The target is DNA polymerase subunit beta from Bacteroidota.

Target sequence: MTTKQNILATLKLHKPELLRFGVQNVGLFGSYSRNEQSSKSDIDLLIDFVPEKENFDNYMAVYDIFENIFKNEKIEVVTKNGLSPYIGPKILNEVMYV

Starting antibody Fv, numbered sequentially along each chain: VH: QVQLVQSGAEVKKPGASVKVSCKASGYKFTYTIINWMRQAPGQGLEWMGWIRVQKRKTTYADKFQGRVTFTLDTSISTAYMELSRLRSDDTAVYYCARYGLPQTYYFEYWGQGTLVTVSS VL: DVVMTQSPLSLPVTLGQPASISCRSSQSLLNRGGTYLLHWYLQKPGQSPQLLIYLASNRASGVPDRFSGSGSGTDFTLKISRVEAEDVGVYYCMQSLHTPYTFGQGTKLEIK

In silico complex, binder last:
Amino acid sequence: MTTKQNILATLKLHKPELLRFGVQNVGLFGSYSRNEQSSKSDIDLLIDFVPEKENFDNYMAVYDIFENIFKNEKIEVVTKNGLSPYIGPKILNEVMYV
Amino acid sequence: QVQLVQSGAEVKKPGASVKVSCKASGYKFTYTIINWMRQAPGQGLEWMGWIRVQKRKTTYADKFQGRVTFTLDTSISTAYMELSRLRSDDTAVYYCARYGLPQTYYFEYWGQGTLVTVSS
Amino acid sequence: DVVMTQSPLSLPVTLGQPASISCRSSQSLLNRGGTYLLHWYLQKPGQSPQLLIYLASNRASGVPDRFSGSGSGTDFTLKISRVEAEDVGVYYCMQSLHTPYTFGQGTKLEIK
């Protein structure tokens, strides 16, 4: 089980690689962002693509990057455009961007 | 334009194996996931599993575990589904499909289907 | 496995009249981002399934606005405001939140 600080530092380190696939913002939300995580918690990541690069291929490339850098963790990857109008605002207020 | 083109119809005897191909075009094959479904005559759709092209990771529905194998030939952008120890109730149209928008997990692109008939 | 239950299974409709198809799941289909991973497909005679509605309520590209989807949790509805001859086929709901992905039994829409 990792920590909020470790996740954020790792995301910051890999941000240039994520930009190559069109990710203009990446952040942490969910239990890890609130220091409420358990050993079974997912790492909840929010990504925001530049519009012209938001496609399935780039999403999967980014997902593969996250799987490699968080190998022993379960990850969830949510796009900004995939947020519900009902709970999206809550997630956006909670998210910690790097 | 994204297209998935499947191999032609097949007739098999019980106990044999069948290998259905699904050739992709119009997108980068490296980072995709190919899903497989089937539909018995006059019946509904049934998900069989997926293969992630990256690292060739597979997930099979429990019903097919041990009988189905998904493979790839990335040099020709082709996915394969092989079903072994065929039974008459494996007679179905088999489809490959690919997701649409990121993280939504709906099937936007479908192959035309491959009829596999298992008869004595 | 998540069980998807459609009703009705057979739906004869007069041209120009509305149609409504229900889909119920045995578990909530709400994902981490606050959307429902519930999708609707139409399989026209002799064709592959084609997407109509994704994430419960979003029309796929090229789908006429007479089609609409709604619902939340476990109860979802597909509506056609005015049925046309080209709408004939079998309608399936599908959930993709949990593996194995599961489909409803299908609703066969016919013009009477």
């Amino acid at each position: 089980m990792t920590t909020k600080q470790n996740i954020l530092a790792t995301l910051k380190l890999h941000k240039p690689e994520l930009l190559r696939f069109g990710v203009q913002n990446v952040g942490l939300f969910g239990s890890y962002s609130r220091n409420e995580q358990s050993s079974k918690s997912d790492i909840d990541l929010l990504i925001d693509f530049v519009p012209e690069k938001e496609n399935f291929d780039n999403y999967m490339a980014v997902y593969d990057i996250f799987e490699n850098i968080f190998k022993n963790e379960k990850i969830e990857v949510v796009t900004k455009n995939g947020l519900s109008p009902y709970i999206g605002p809550k997630i956006l207020n909670e998210v910690m961007y790097v | 334009q994204v297209q998935l083109v499947q191999s032609g119809a097949e007739v098999k005897k019980p106990g044999a194996s069948v290998k259905v191909s699904c050739k992709a075009s119009g997108y980068k094959f490296t980072y995709t996931i190919i899903n497989w479904m089937r539909q018995a005559p006059g019946q509904g759709l049934e998900w069989m599993g997926w293969i992630r092209v990256q690292k060739r990771k597979t997930t099979y529905a429990d019903k097919f575990q041990g009988r189905v194998t998904f493979t790839l030939d990335t040099s020709i952008s082709t996915a394969y589904m092989e079903l072994s120890r065929l039974r008459s109730d494996d007679t179905a149209v088999y489809y490959c499909a690919r997701y649409g928008l990121p993280q939504t997990y709906y099937f936007e692109y479908w192959g035309q289907g491959t009829l596999v008939t298992v008869s004595s | 496995d998540v069980v998807m239950t459609q009703s009705p299974l057979s739906l004869p409709v007069t041209l120009g009249q509305p149609a409504s198809i229900s889909c119920r799941s045995s578990q909530s289909l709400l994902n981490r981002g606050g959307t429902y991973l519930l999708h609707w497909y139409l399989q026209k005679p002799g064709q592959s399934p084609q997407l109509l509605i994704y994430l419960a309520s979003n029309r796929a590209s090229g789908v006429p606005d007479r089609f609409s989807g709604s619902g939340s949790g476990t109860d979802f509805t597909l509506k056609i405001s005015r049925v046309e001859a080209e709408d004939v086929g079998v309608y399936y709901c599908m959930q993709s939140l949990h593996t194995p992905y599961t489909f409803g039994q299908g609703t066969k829409l016919e013009i009477k």

All structures and binding outcomes here are predictions from modelled interfaces, not measurements.

## Candidate 1: light R32Y

With light R32Y, predicted binding is weaker than for the starting design. Light Arg32, in CDR-L1, lies against target Asp42 and Asp44 and forms salt bridges with both. Tyrosine has no positive charge to offer these carboxylates, which probably explains the loss, although the candidate cannot be placed reliably on the target. The start remains the running best.

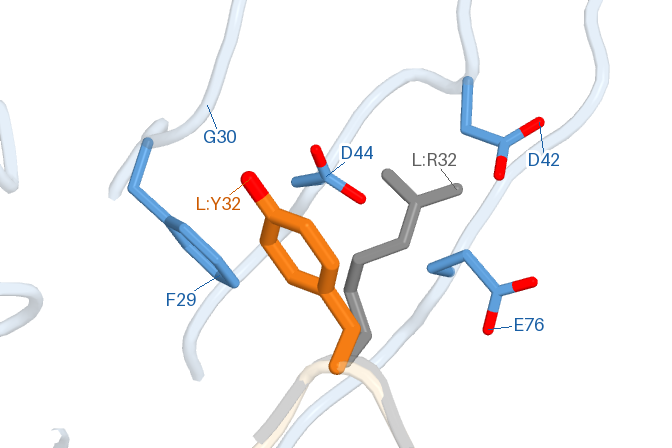
Light R32Y laid onto the earlier design's pose, with the old side chain gray, the new one orange, and target residues including Asp42, Asp44 and Glu76 blue. Only one of the repeated predictions is pictured each time, with dashes for its possible hydrogen bonds; the text counts only contacts that most of the models share.

## Candidate 2: heavy Q103L, light R32Y

Pairing heavy Q103L with light R32Y also gives weaker predicted binding than the start. Heavy Gln103, in CDR-H3, rests on target Tyr59 and Val78 and hydrogen bonds to the backbone of Thr79, a bond that a leucine side chain cannot make. The new contacts are uncertain, and since R32Y is unfavorable alone, the effect of Q103L remains open.

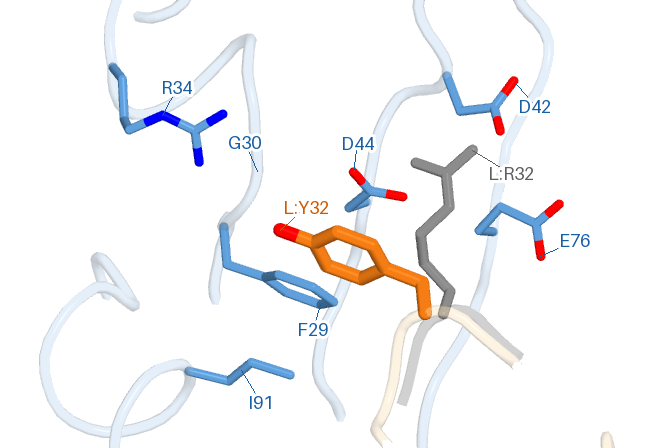
Light R32Y laid onto the earlier design's pose near target Phe29, Arg34, Asp42, Asp44 and Glu76.

## Candidate 3: heavy Y27R

Heavy Y27R makes predicted binding much stronger. In CDR-H1, the tyrosine only grazes target Asp57, whereas arginine packs against Asn55 and Asp57 and forms a salt bridge with the aspartate. A long, positive side chain appears to suit this acidic spot.

Elsewhere, heavy Thr32 gains a hydrogen bond to target Asp57, heavy Gly100 a backbone hydrogen bond with target Phe56, and heavy Pro102 contact with target Thr79. Light Arg32 stops packing against target Asp44, and light Gly33 loses its bond to the backbone of target Ser84. Y27R is carried forward in the new running best.

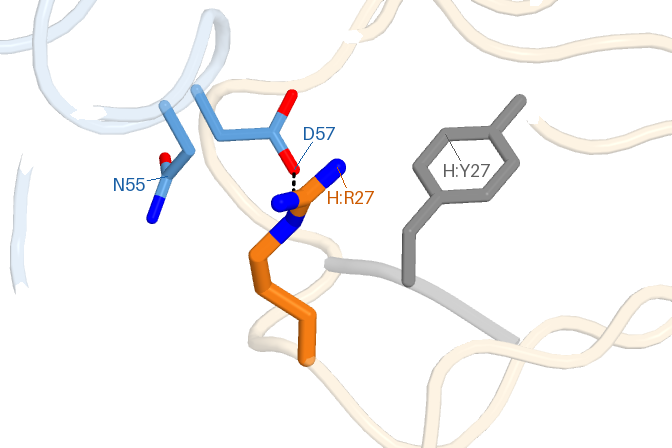
Heavy Y27R beside target Asn55 and Asp57.

## Candidate 4: heavy Y105A

After heavy Y105A, predicted binding is much weaker. In the running best, this CDR-H3 tyrosine packs against target Phe56. Alanine's methyl group is unlikely to span the same distance, so the cost plausibly comes from lost aromatic packing. No dependable pose is available to check this, and the tyrosine stays.

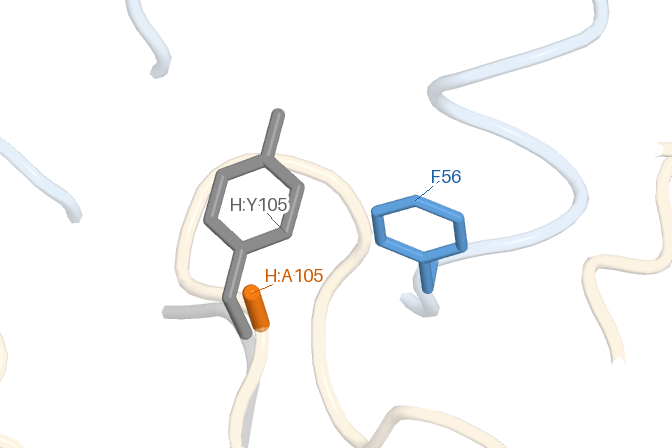
Heavy Y105A laid onto the earlier design's pose beside target Phe56.

## Candidate 5: heavy Y31R

Heavy Y31R leaves predicted binding far weaker and is dropped. Heavy Tyr31, in CDR-H1, covers target Phe21, Asp57 and Ala61. Arginine could in principle pair with the aspartate, but the rest of this patch is nonpolar and probably prefers a ring to a charge. Where the arginine would settle is unclear.

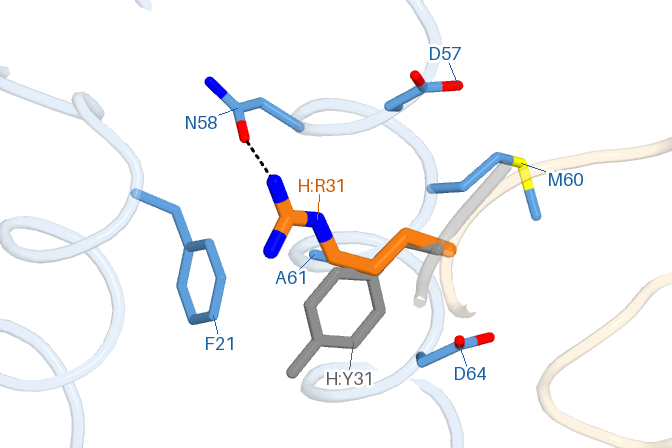
Heavy Y31R with target Phe21, Asp57, Met60 and Ala61.

## Candidate 6: light G33Y, light T35L

Together, light G33Y and T35L give stronger predicted binding. In CDR-L1 of the running best, Gly33 offers only a backbone hydrogen bond to target Ser84, and Thr35 skims target Gly82 and Ser84. The new tyrosine packs against target Phe29, Val78, Leu83 and Ile91, while its backbone bonds to that of Ser84. The leucine settles onto target Gly82, Leu83 and Ser84. Heavy Gln103 also trades a hydrogen bond to target Tyr59 for one to Thr79.

Covering more hydrophobic surface is the likely benefit, though neither change can be credited alone. Both join the running best.

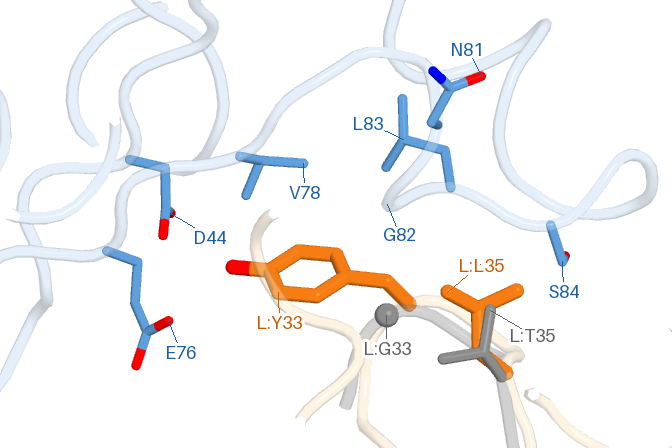
Light G33Y and T35L with target Val78, Gly82, Leu83 and Ser84.

## Candidate 7: heavy K55S, heavy R98K

Heavy K55S with heavy R98K leaves predicted binding about the same. In CDR-H2, Lys55 forms salt bridges with target Asp64 and Glu67, while serine makes no lasting contact. In CDR-H3, lysine preserves the salt bridge from Arg98 to target Asp57.

The Lys55 bridges may be dispensable because heavy Arg52 engages the same acids, although the two changes could also offset each other. Neither is kept.

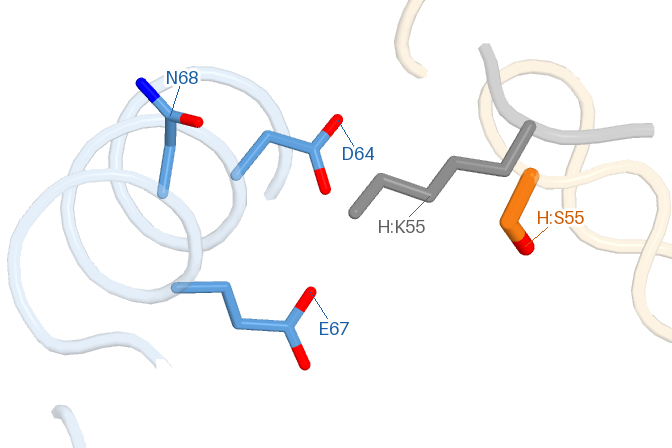
Heavy K55S near target Asp64, Glu67 and Asn68.

## Candidate 8: heavy R27S, light L35Y

Combining heavy R27S and light L35Y makes predicted binding much weaker. Heavy Arg27 contacts target Asn55 and pairs with Asp57, and serine has neither its reach nor its charge. Light Leu35 fits against target Gly82, Leu83 and Ser84, where tyrosine may be too bulky. Either change could be responsible, and the modelled complex is too uncertain to show new contacts. The running best stands.

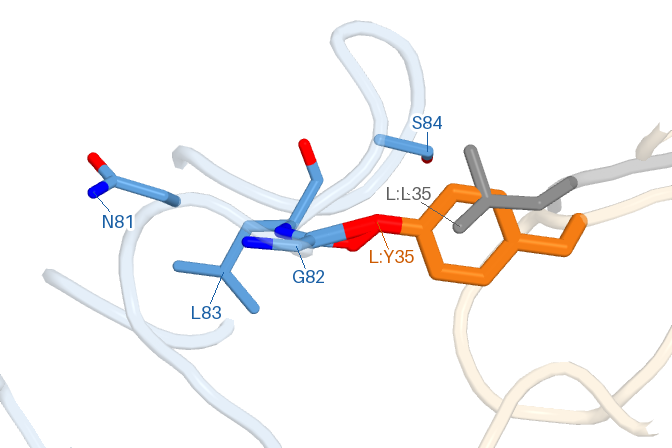
Light L35Y beside target Asn81, Gly82, Leu83 and Ser84.

## Candidate 9: light Y33A, light G34A

With light Y33A and G34A, predicted binding is weaker. Light Tyr33 packs against target Phe29, Val78, Leu83 and Ile91 and shares a backbone bond with Ser84; alanine merely brushes Ser84 and Ile87. Next door, light Ala34 packs against target Ile87, which the glycine hardly reaches.

Salt bridges from heavy Arg52 to target Glu67 and from light Arg32 to target Asp44 also disappear, as does the packing of light Leu35 on target Gly82. The added methyl group seems a poor exchange for the ring, and both changes are dropped.

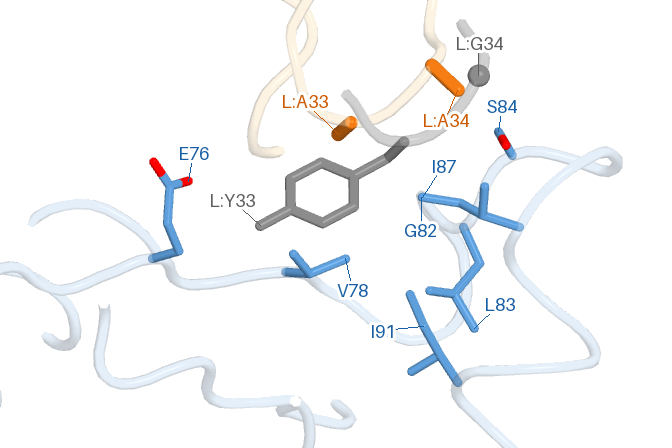
Light Y33A and G34A with target Val78, Leu83, Ser84, Ile87 and Ile91.

## Candidate 10: heavy Y31L

Heavy Y31L yields weaker predicted binding. The tyrosine lies against target Phe21 and Ala61; leucine keeps Ala61 and picks up Asp57 but gives up Phe21. Heavy Arg52 also loses its salt bridge to target Glu67. Taken with Y31R, this suggests that the position benefits from an aromatic ring's size and shape, beyond simple hydrophobicity. Tyrosine is retained.

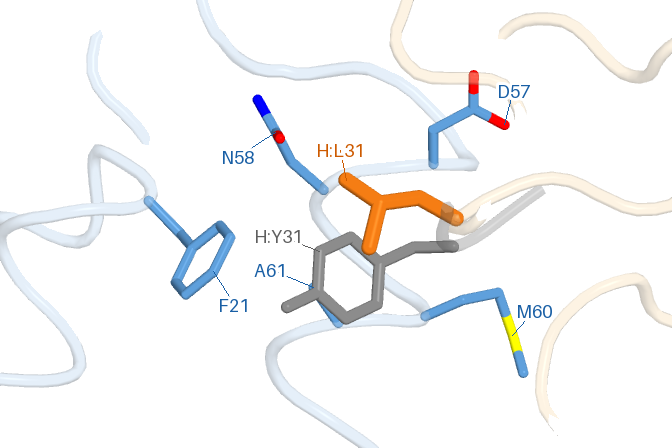
Heavy Y31L with target Phe21, Asp57, Met60 and Ala61.

## Candidate 11: light Y33K, light G34A

For light Y33K with G34A, predicted binding is far weaker. Lysine forms salt bridges with target Asp42 and Asp44 and packs against Glu76 and Val78, abandoning the tyrosine's contacts with Phe29, Leu83, Ser84 and Ile91. Light Ala34 touches target Ile87 and makes a backbone hydrogen bond to Ser84.

Meanwhile, heavy Arg27 and Arg52 lose their respective salt bridges to target Asp57 and Glu67, and heavy Ile33 comes off target Met60. New charge pairs, in a patch that light Arg32 already serves, apparently cannot repay these losses. The running best is unchanged.

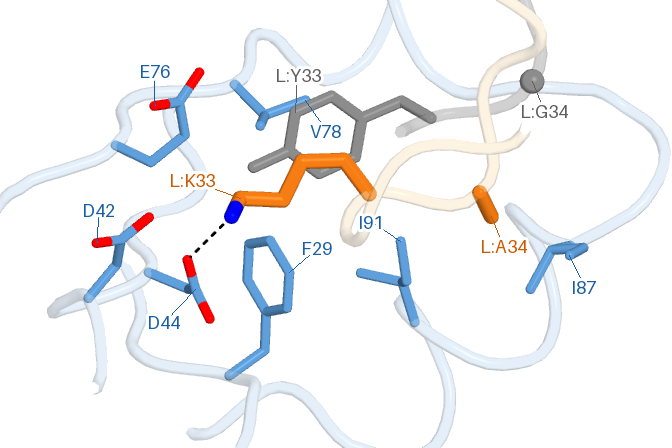
Light Y33K and G34A with target Asp42, Asp44, Glu76, Val78 and Ile87.

## Candidate 12: heavy Q54H

Heavy Q54H leaves predicted binding essentially level. In CDR-H2, glutamine makes only glancing contact with target Asp64, while histidine packs against it and forms a hydrogen bond. The contacts do not explain the lack of a gain, and the change is not kept.

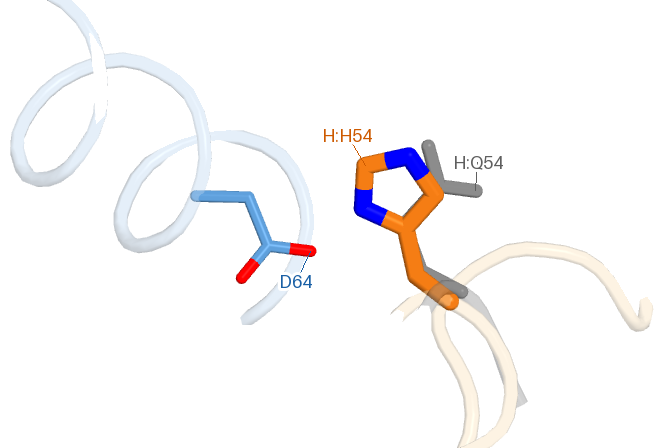
Heavy Q54H beside target Asp64.

## Candidate 13: heavy Q54S

Heavy Q54S brings stronger predicted binding. Serine replaces the glutamine's marginal contact with a hydrogen bond to target Asp64. Histidine also bonds there, so the bond alone cannot account for the result. A small hydroxyl side chain may make it with less crowding or less loss of flexibility. This candidate becomes the running best.

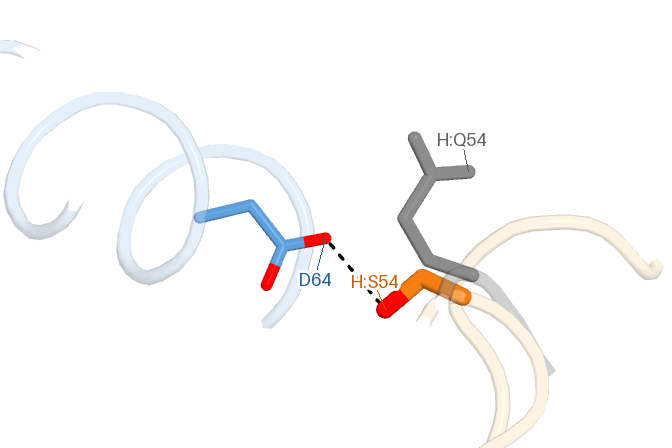
Heavy Q54S beside target Asp64.

## Candidate 14: heavy P102T

With heavy P102T, predicted binding becomes much weaker. The CDR-H3 proline nestles among target Glu54, Asn55, Tyr59 and Thr79, whereas threonine only grazes Phe56. Proline's ring probably supplies both a close fit and a restraint on the loop's shape.

Contacts appear elsewhere: heavy Tyr31 packs against target Asp57, heavy Arg52 against target Tyr63, and heavy Lys55 hydrogen bonds to target Asn68. They evidently do not compensate, and the proline stays.

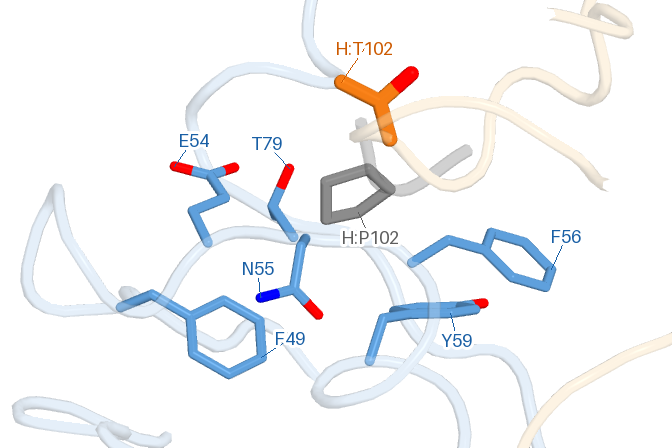
Heavy P102T with target Glu54, Asn55, Phe56, Tyr59 and Thr79.

## Candidate 15: heavy L101I

Heavy L101I makes little difference to predicted binding. At this CDR-H3 position, both isomers sit at the fringe of target Glu54 and Phe56, consistent with a conservative change at a lightly engaged site. Heavy Pro102 gains packing on target Phe56, and heavy Gln103 on target Gly82, with no clear benefit. Leucine is retained.

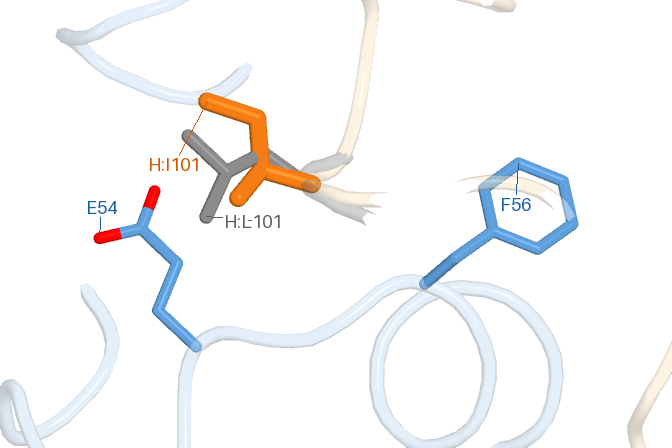
Heavy L101I near target Glu54 and Phe56.

## The overall best

Candidate 13 is the overall best, carrying heavy Y27R and Q54S with light G33Y and T35L. Its predicted binding is much stronger than the start's, and its interface is modelled with confidence.

Final sequence: VH: QVQLVQSGAEVKKPGASVKVSCKASGRKFTYTIINWMRQAPGQGLEWMGWIRVSKRKTTYADKFQGRVTFTLDTSISTAYMELSRLRSDDTAVYYCARYGLPQTYYFEYWGQGTLVTVSS VL: DVVMTQSPLSLPVTLGQPASISCRSSQSLLNRYGLYLLHWYLQKPGQSPQLLIYLASNRASGVPDRFSGSGSGTDFTLKISRVEAEDVGVYYCMQSLHTPYTFGQGTKLEIK

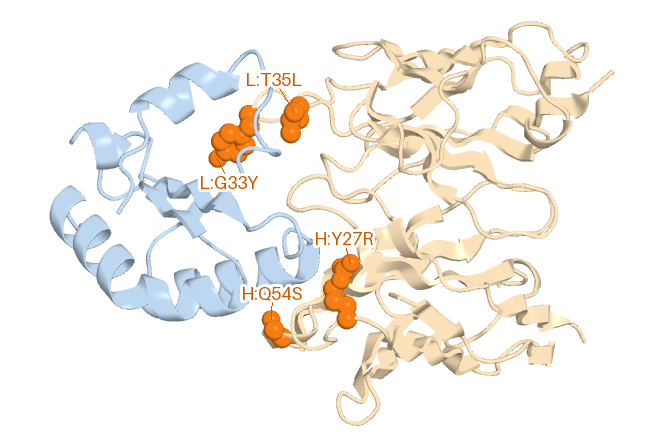
The whole final complex, with the target pale blue, the binder pale orange, and side chains that differ from the start as orange spheres.

## What the target wants

The predictions favor positive side chains facing the target's acids: heavy Arg27 at Asp57, and light Arg32 at Asp42, Asp44 and Glu76. Heavy Arg52 pairs with target Asp64 and Glu67, and heavy Arg98 with target Asp57, though neither is tested alone. At heavy position 54, a small hydrogen-bonding serine is preferred beside target Asp64.

On nonpolar surfaces, they favor rings and close packing: heavy Tyr31 on target Phe21 and Ala61, heavy Tyr105 on target Phe56, and heavy Pro102 against target Tyr59 and its neighbors. Light Tyr33 and Leu35 are favored as a pair over target Val78 and the loop from Gly82 to Ser84.

They argue against removing the charge at light position 32, trimming heavy Tyr105, or replacing heavy Tyr31 or Pro102. Combinations that give up heavy Arg27 and light Leu35, or light Tyr33, also fare poorly. Extra salt bridges or hydrogen bonds do not ensure stronger predicted binding, especially when established packing is lost along the way.